# Shaping a nanobody against a HigB toxin

A phenylalanine, presented on a strand among charged neighbours, distinguishes this site on a type II toxin-antitoxin HigB family toxin from Truepera.

Target: MNVVAPRTLRAFWEKHPHAETPLRDWLKLMQGSSFTNFSKLREVFPSADYVAAQELSIFNIGGNKYRLVTFIRYTSQTVFIKRVMTHAEYTRWNAQRRP

Starting nanobody: QVQLQESGGGLVQPGGSLRLSCIASGRTSSIALIGWFRQVPGKERTFVSGIFWDDGDEYYVNSVKGRFTISRDRAKNTVYLQMNSLKPEDTAVYYCAAIVYGEKPPYWGQGTQVTVSS

Computed backbone of the complex, before any changes:
Amino acid sequence: MNVVAPRTLRAFWEKHPHAETPLRDWLKLMQGSSFTNFSKLREVFPSADYVAAQELSIFNIGGNKYRLVTFIRYTSQTVFIKRVMTHAEYTRWNAQRRP
Amino acid sequence: QVQLQESGGGLVQPGGSLRLSCIASGRTSSIALIGWFRQVPGKERTFVSGIFWDDGDEYYVNSVKGRFTISRDRAKNTVYLQMNSLKPEDTAVYYCAAIVYGEKPPYWGQGTQVTVSS
């Protein structure tokens, strides 16, 4: 799949060095994969969450330490990286986005 | 059922500027993001820049970062691409695309030619 804005991952792991290996592994796996839908994606990423209202796919990275928020278009095989956060940052961000 | 109308292409010297516009109509509430793509003869369309409709997140391919700026006017259902410091390698047909919710194919505009030459 084509991953847009991969530099967002680098910016994050420069501040969070323990995130580098799991984010690089995620990136390689996504770039080397051709998932046709979220169900197929969850076979590889069983802890991934889906937010139907905004069609967001949310990955657990480095166990439960980091959250990666993406927008995925399976028909075009494209993944937009929207946010990379610590679990605590994600909890605050998610609470602020929910009306 | 989204229609897109592009404008603003043309001929410009290296270092010059152009502003592309993309007006969306129809079921604009279904739009997740609007993007600009470009195509040179004999090659596939490639991503240039995009903006998410709801939160305004902006995306740029590395070769245009710092030179191109995407923006939106939600009241006019319009997306702009300000292209500064244009280079001959920016010469292409530029297409506006609307990526909609529901895994439907993108809606495309007609394309507008941008030519950068001395």

All structures and outcomes here come from computation rather than measurement. Numbering runs sequentially along each chain, not by an antibody scheme, and every mutation is in the nanobody.

## Step 1

Do aspartate 57 to serine, isoleucine 99 to phenylalanine and tyrosine 101 to lysine raise affinity?

No, predicted affinity falls sharply. In CDR2, position 57 loses its salt bridges to target Lys82 and Arg83. In CDR3, position 99 trades target Arg73 for Phe80, and Lys101 gives up the tyrosine's packing against target Gln54, Glu55 and Phe71.

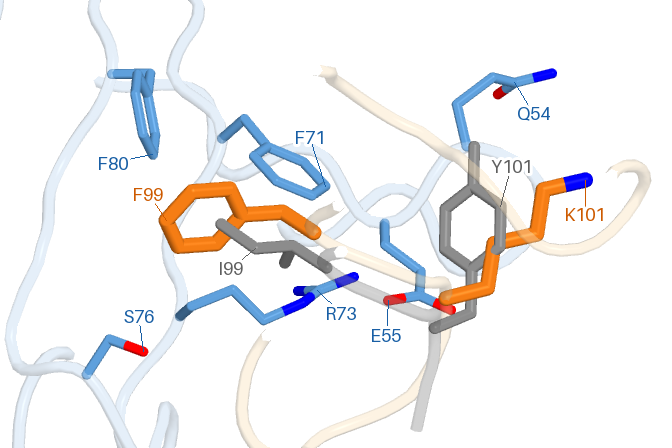
Tyrosine 101 to lysine and isoleucine 99 to phenylalanine, old side chains gray and new orange, with target Glu55, Phe71, Arg73 and Phe80 in blue. Each close-up shows one of several predicted models, with close polar atoms joined by dashes; the description keeps to bonds found in a majority of the models.

## Step 2

How do leucine 33 to methionine, lysine 104 to proline and proline 106 to aspartate affect binding?

Unfavourably: modelled binding suffers. Met33 in CDR1 keeps target Phe80 but loses Phe71. Pro104 and Asp106 both engage target Arg73, yet the binder's Glu103 stops packing against it and Tyr74, suggesting that new contacts displace useful ones.

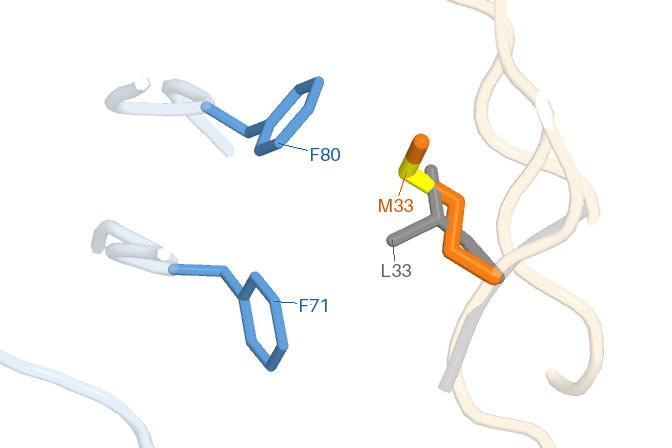
Leucine 33 to methionine, beside target Phe71 and Phe80.

## Step 3

Should aspartate 55 to glutamine, tyrosine 101 to lysine and glutamate 103 to aspartate go into affinity maturation?

No; they are predicted to undermine binding severely. Gln55 replaces a salt bridge to target Lys82 with a hydrogen bond, and Lys101 again makes little contact. The shorter Asp103 holds target Tyr74 but lets go of Arg73 and Thr75.

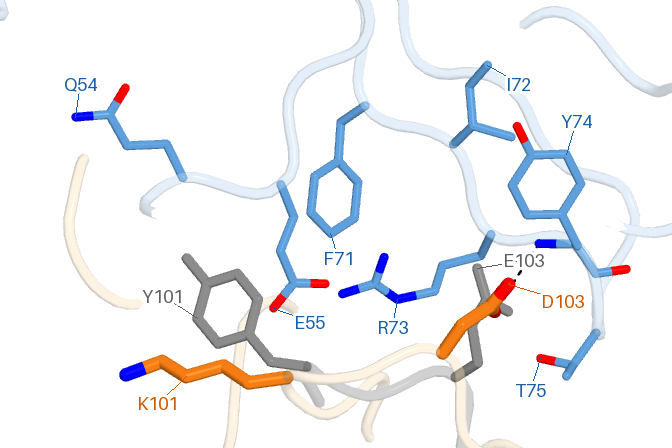
Glutamate 103 to aspartate and tyrosine 101 to lysine, with target Glu55 and Phe71 through Thr75.

## Step 4

Do leucine 33 to isoleucine and glutamate 103 to arginine increase affinity?

No, they reduce computed affinity. Ile33 preserves contact with target Phe71 and Phe80. Arg103 is the likelier cause, since reversing the charge removes the salt bridge to target Arg73, and the hydrogen bonds to Tyr74 and Thr75 also go.

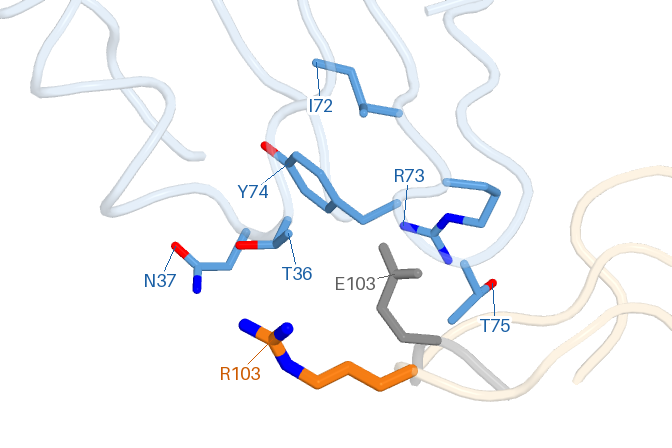
Glutamate 103 to arginine, near target Asn37, Arg73, Tyr74 and Thr75.

## Step 5

What do alanine 32 to isoleucine, aspartate 57 to tyrosine and tyrosine 101 to aspartate do to binding?

Predicted binding suffers greatly, and the nanobody cannot be placed reliably. Its Ala32 and Tyr101 normally touch target Phe71, so added bulk or charge there may fit poorly.

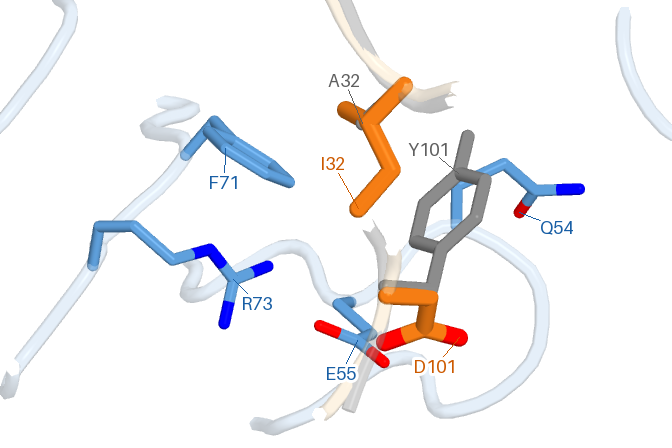
Tyrosine 101 to aspartate and alanine 32 to isoleucine, laid onto the earlier pose beside target Gln54, Glu55 and Phe71.

## Step 6

Are leucine 33 to isoleucine, aspartate 57 to glycine and tyrosine 101 to glutamine worth keeping?

Yes; they are expected to boost binding, and all three enter the working design. Gly57 exchanges salt bridges for a backbone-to-backbone hydrogen bond with target Lys82, while the binder's Asp55 gains hydrogen bonds to target Lys82 and Trp93. Ile33 rests against target Phe80, and Gln101 loses target Phe71 but bonds to the backbone of Ala53. Glycine may let CDR2 settle closer, though no mutation can be credited alone.

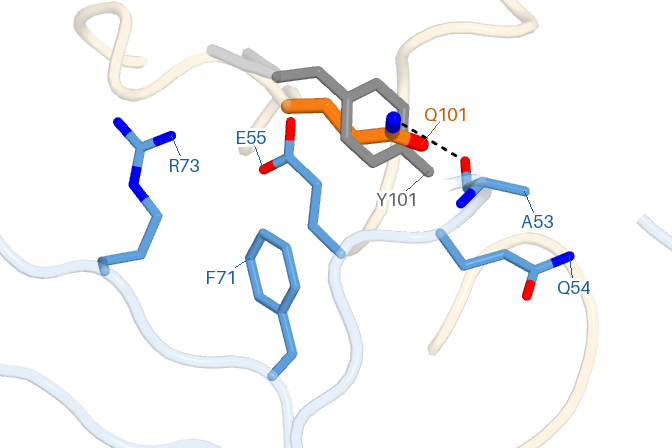
Tyrosine 101 to glutamine, with target Ala53, Gln54, Glu55 and Phe71.

## Step 7

Do alanine 32 to leucine and glycine 56 to valine improve affinity?

No, predicted affinity drops steeply, with no dependable binding arrangement. The binder's Ala32 sits against target Phe71 and its Gly56 grazes target Lys82 and Arg83, so either position may lack room.

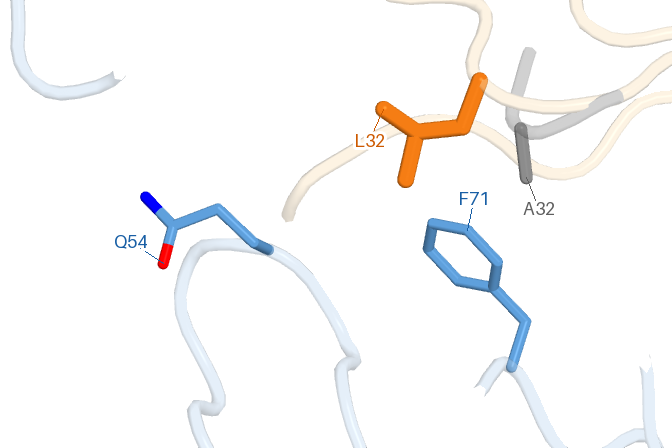
Alanine 32 to leucine, near target Gln54 and Phe71.

## Step 8

How does binding respond to glycine 57 to tyrosine and tyrosine 59 to leucine?

Unfavourably: modelled binding weakens. Tyr57 still engages target Lys82, but Leu59 meets target Phe80 in place of Val4, Ala5 and the Ile81 backbone. The binder's Asp55 also loses its recently gained hydrogen bonds.

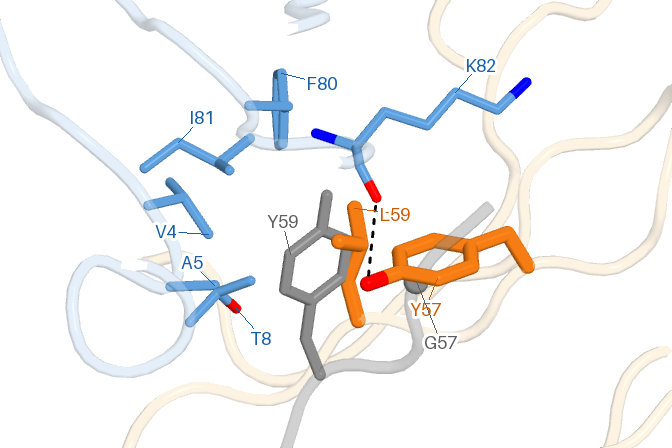
Tyrosine 59 to leucine and glycine 57 to tyrosine, with target Val4, Ala5, Phe80 and Lys82.

## Step 9

Should aspartate 54 to lysine and glycine 56 to arginine go forward?

No; computed binding is far poorer and the placement uncertain. The binder's Asp54 normally pairs with target Lys82, and two new positive charges near Lys82 and Arg83 are probably repelled.

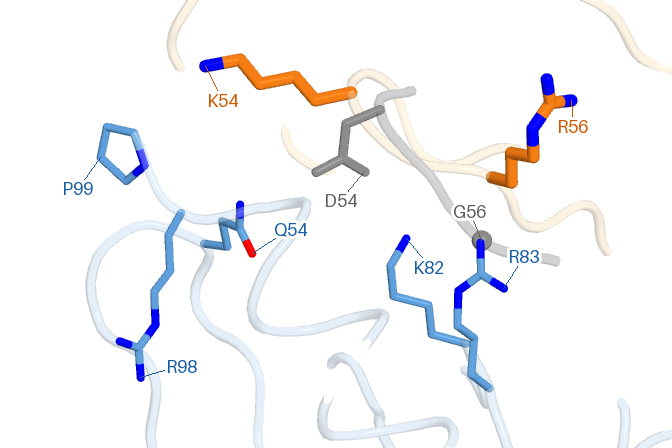
Glycine 56 to arginine and aspartate 54 to lysine, with target Lys82 and Arg83.

## Step 10

Is affinity gained with glycine 56 to tyrosine, tyrosine 59 to phenylalanine and proline 105 to tyrosine?

No, predicted affinity is much lower. No trustworthy complex emerges, so contacts cannot explain the loss, though replacing glycine and proline may reshape the binder's loops.

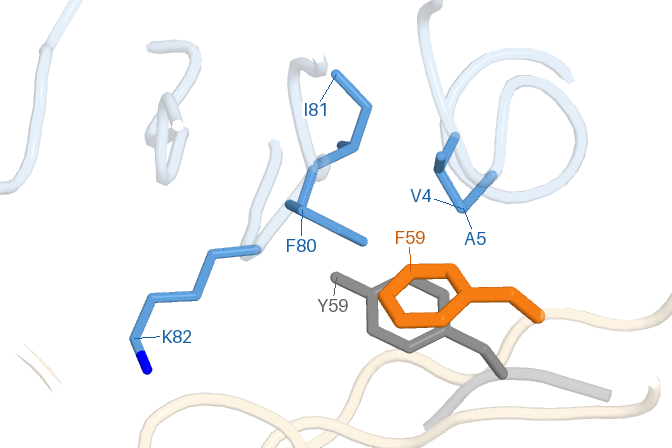
Tyrosine 59 to phenylalanine, near target Val4, Ala5 and Ile81.

## Step 11

What is the effect of phenylalanine 52 to glycine, glycine 56 to histidine and tyrosine 59 to phenylalanine?

It is strongly unfavourable for modelled binding, leaving the nanobody's position unresolved. Gly52 removes a ring that lies against target Phe71, Ile81 and Lys82, and the binder's Gly56 is again replaced; either could be costly.

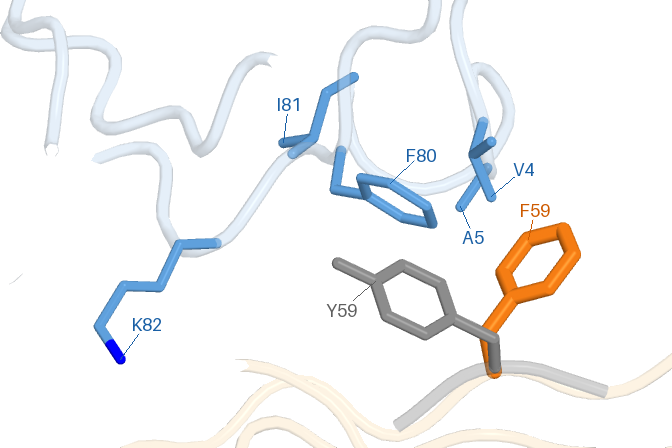
Tyrosine 59 to phenylalanine, laid onto the earlier pose beside target Val4, Ala5 and Phe80.

## Step 12

Do tyrosine 59 to phenylalanine and glutamine 101 to tyrosine belong in affinity maturation?

Yes; they are predicted to strengthen binding, and both join the working design. Phe59 gives up the hydrogen bond to target Ile81 but adds Phe80 to its contacts with Val4 and Ala5. The restored Tyr101 reaches target Phe71, as does the binder's Ile99. Other CDR2 hydrogen bonds disappear, suggesting that hydrophobic packing outweighs them.

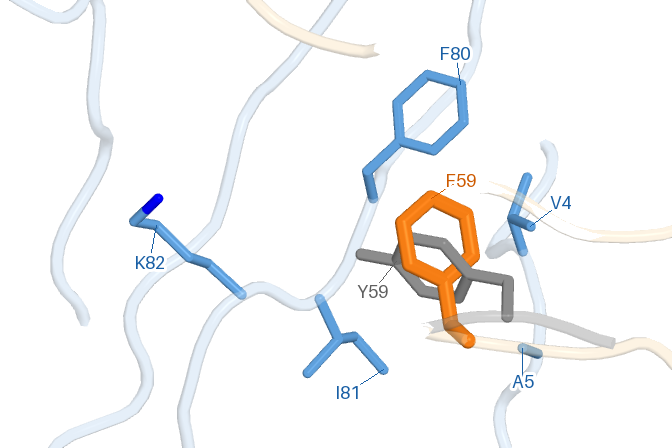
Tyrosine 59 to phenylalanine, with target Val4, Ala5, Phe80 and Ile81.

## Step 13

Do aspartate 54 to leucine, valine 100 to alanine and tyrosine 101 to phenylalanine raise affinity?

No, they lower computed affinity. Phe101 packs as tyrosine does, and Ala100 keeps its backbone bond to target Arg73. The cost may lie in position 54 losing its salt bridge to target Lys82, or the binder's Ile99 leaving target Phe71.

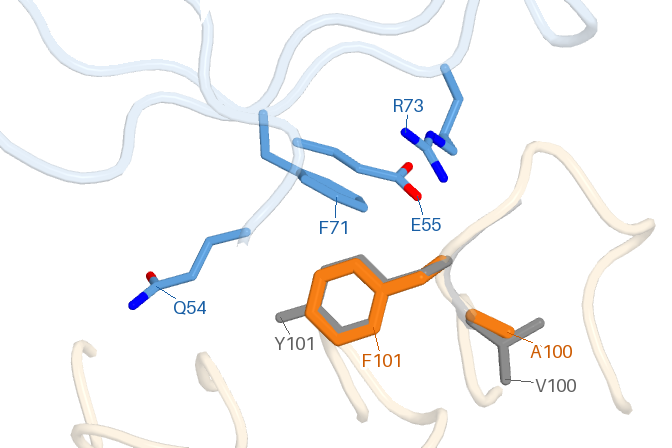
Tyrosine 101 to phenylalanine and valine 100 to alanine, with target Gln54, Glu55, Phe71 and Arg73.

## Step 14

How do glycine 102 to methionine, glutamate 103 to aspartate and proline 105 to glutamate change binding?

Predicted binding suffers badly. Met102 retains its backbone bond to target Glu55, but Asp103 loses the hydrogen bonds to target Tyr74 and Thr75, and Glu105 only brushes that threonine. As in step 3, aspartate may be too short.

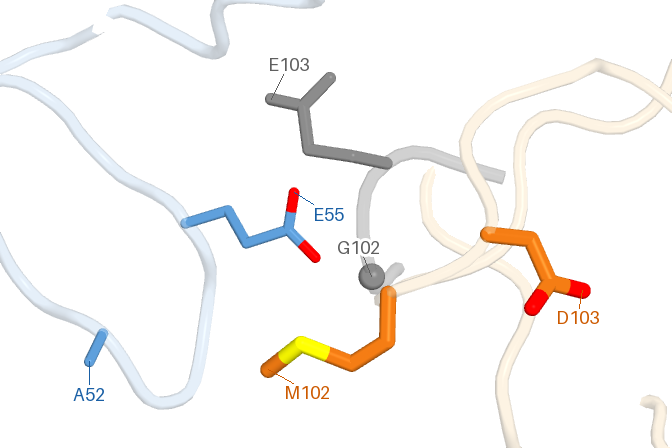
Glutamate 103 to aspartate and glycine 102 to methionine, with the old binder laid onto the new pose near target Ala52 and Glu55.

## Step 15

Should isoleucine 33 to methionine, aspartate 55 to asparagine and lysine 104 to proline be adopted?

No; they are expected to damage binding heavily, and no reliable structure shows why. Asn55 lacks the charge that pairs with target Lys82, while the binder's Met33 and Pro104 also accompany the loss in step 2.

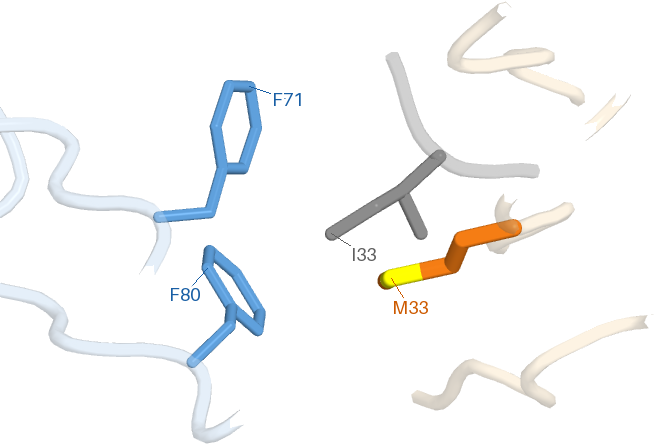
Isoleucine 33 to methionine, with target Phe71 and Phe80.

## Step 16

Does affinity rise with phenylalanine 52 to leucine, aspartate 55 to asparagine and valine 100 to tyrosine?

No, modelled affinity falls a long way. Leu52 misses target Phe71 and Ile81, and Asn55 forfeits the salt bridge to target Lys82. Tyr100 keeps its backbone bond, but neighbouring Ile99 leaves target Phe71 and Phe80.

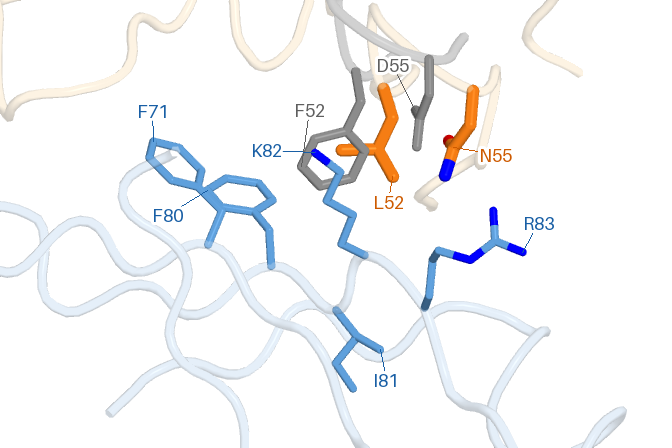
Phenylalanine 52 to leucine and aspartate 55 to asparagine, with target Phe71, Ile81 and Lys82.

## Step 17

What follows from phenylalanine 52 to proline, aspartate 54 to phenylalanine and phenylalanine 59 to proline?

Computed binding deteriorates sharply. The nanobody shifts, and none of the three positions keeps a stable target contact. The prolines remove aromatic surface and may also distort the backbone.

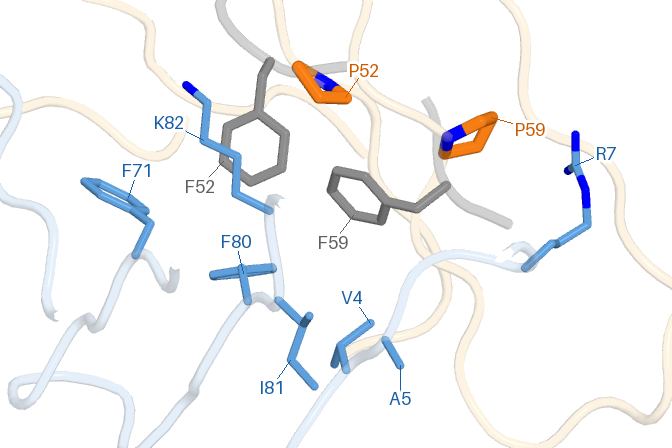
Phenylalanines 59 and 52 to proline, with target Val4, Ala5, Phe71 and Phe80.

## Which design comes out best?

The working design from step 12 has the best predicted binding. It differs from the start by leucine 33 to isoleucine, aspartate 57 to glycine and tyrosine 59 to phenylalanine.

Final nanobody: QVQLQESGGGLVQPGGSLRLSCIASGRTSSIAIIGWFRQVPGKERTFVSGIFWDDGGEFYVNSVKGRFTISRDRAKNTVYLQMNSLKPEDTAVYYCAAIVYGEKPPYWGQGTQVTVSS

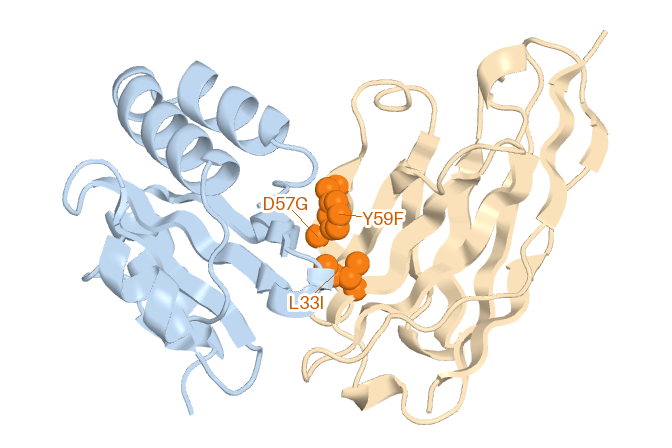
The final complex, target pale blue and binder pale orange, with side chains that differ from the start as orange spheres.

## What does this target want from a binder?

The predictions favor hydrophobic cover for target Phe71 and Phe80, supplied by the binder's Ala32, Ile33 and Ile99 and its aromatic Phe52, Phe59 and Tyr101. Around that patch, they favor aspartates at binder positions 54 and 55 facing target Lys82, and a glutamate at 103 long enough to hydrogen-bond to target Tyr74 and Thr75. Glycine appears to suit binder positions 56 and 57, while the CDR3 backbone bonds to target Glu55 and Arg73.

They argue against removing those acids, placing positive charges at binder positions 54, 56, 101 or 103, enlarging 32 or 56, and losing the rings at 52 or 59. Because every step combines mutations, each single-position preference remains an inference.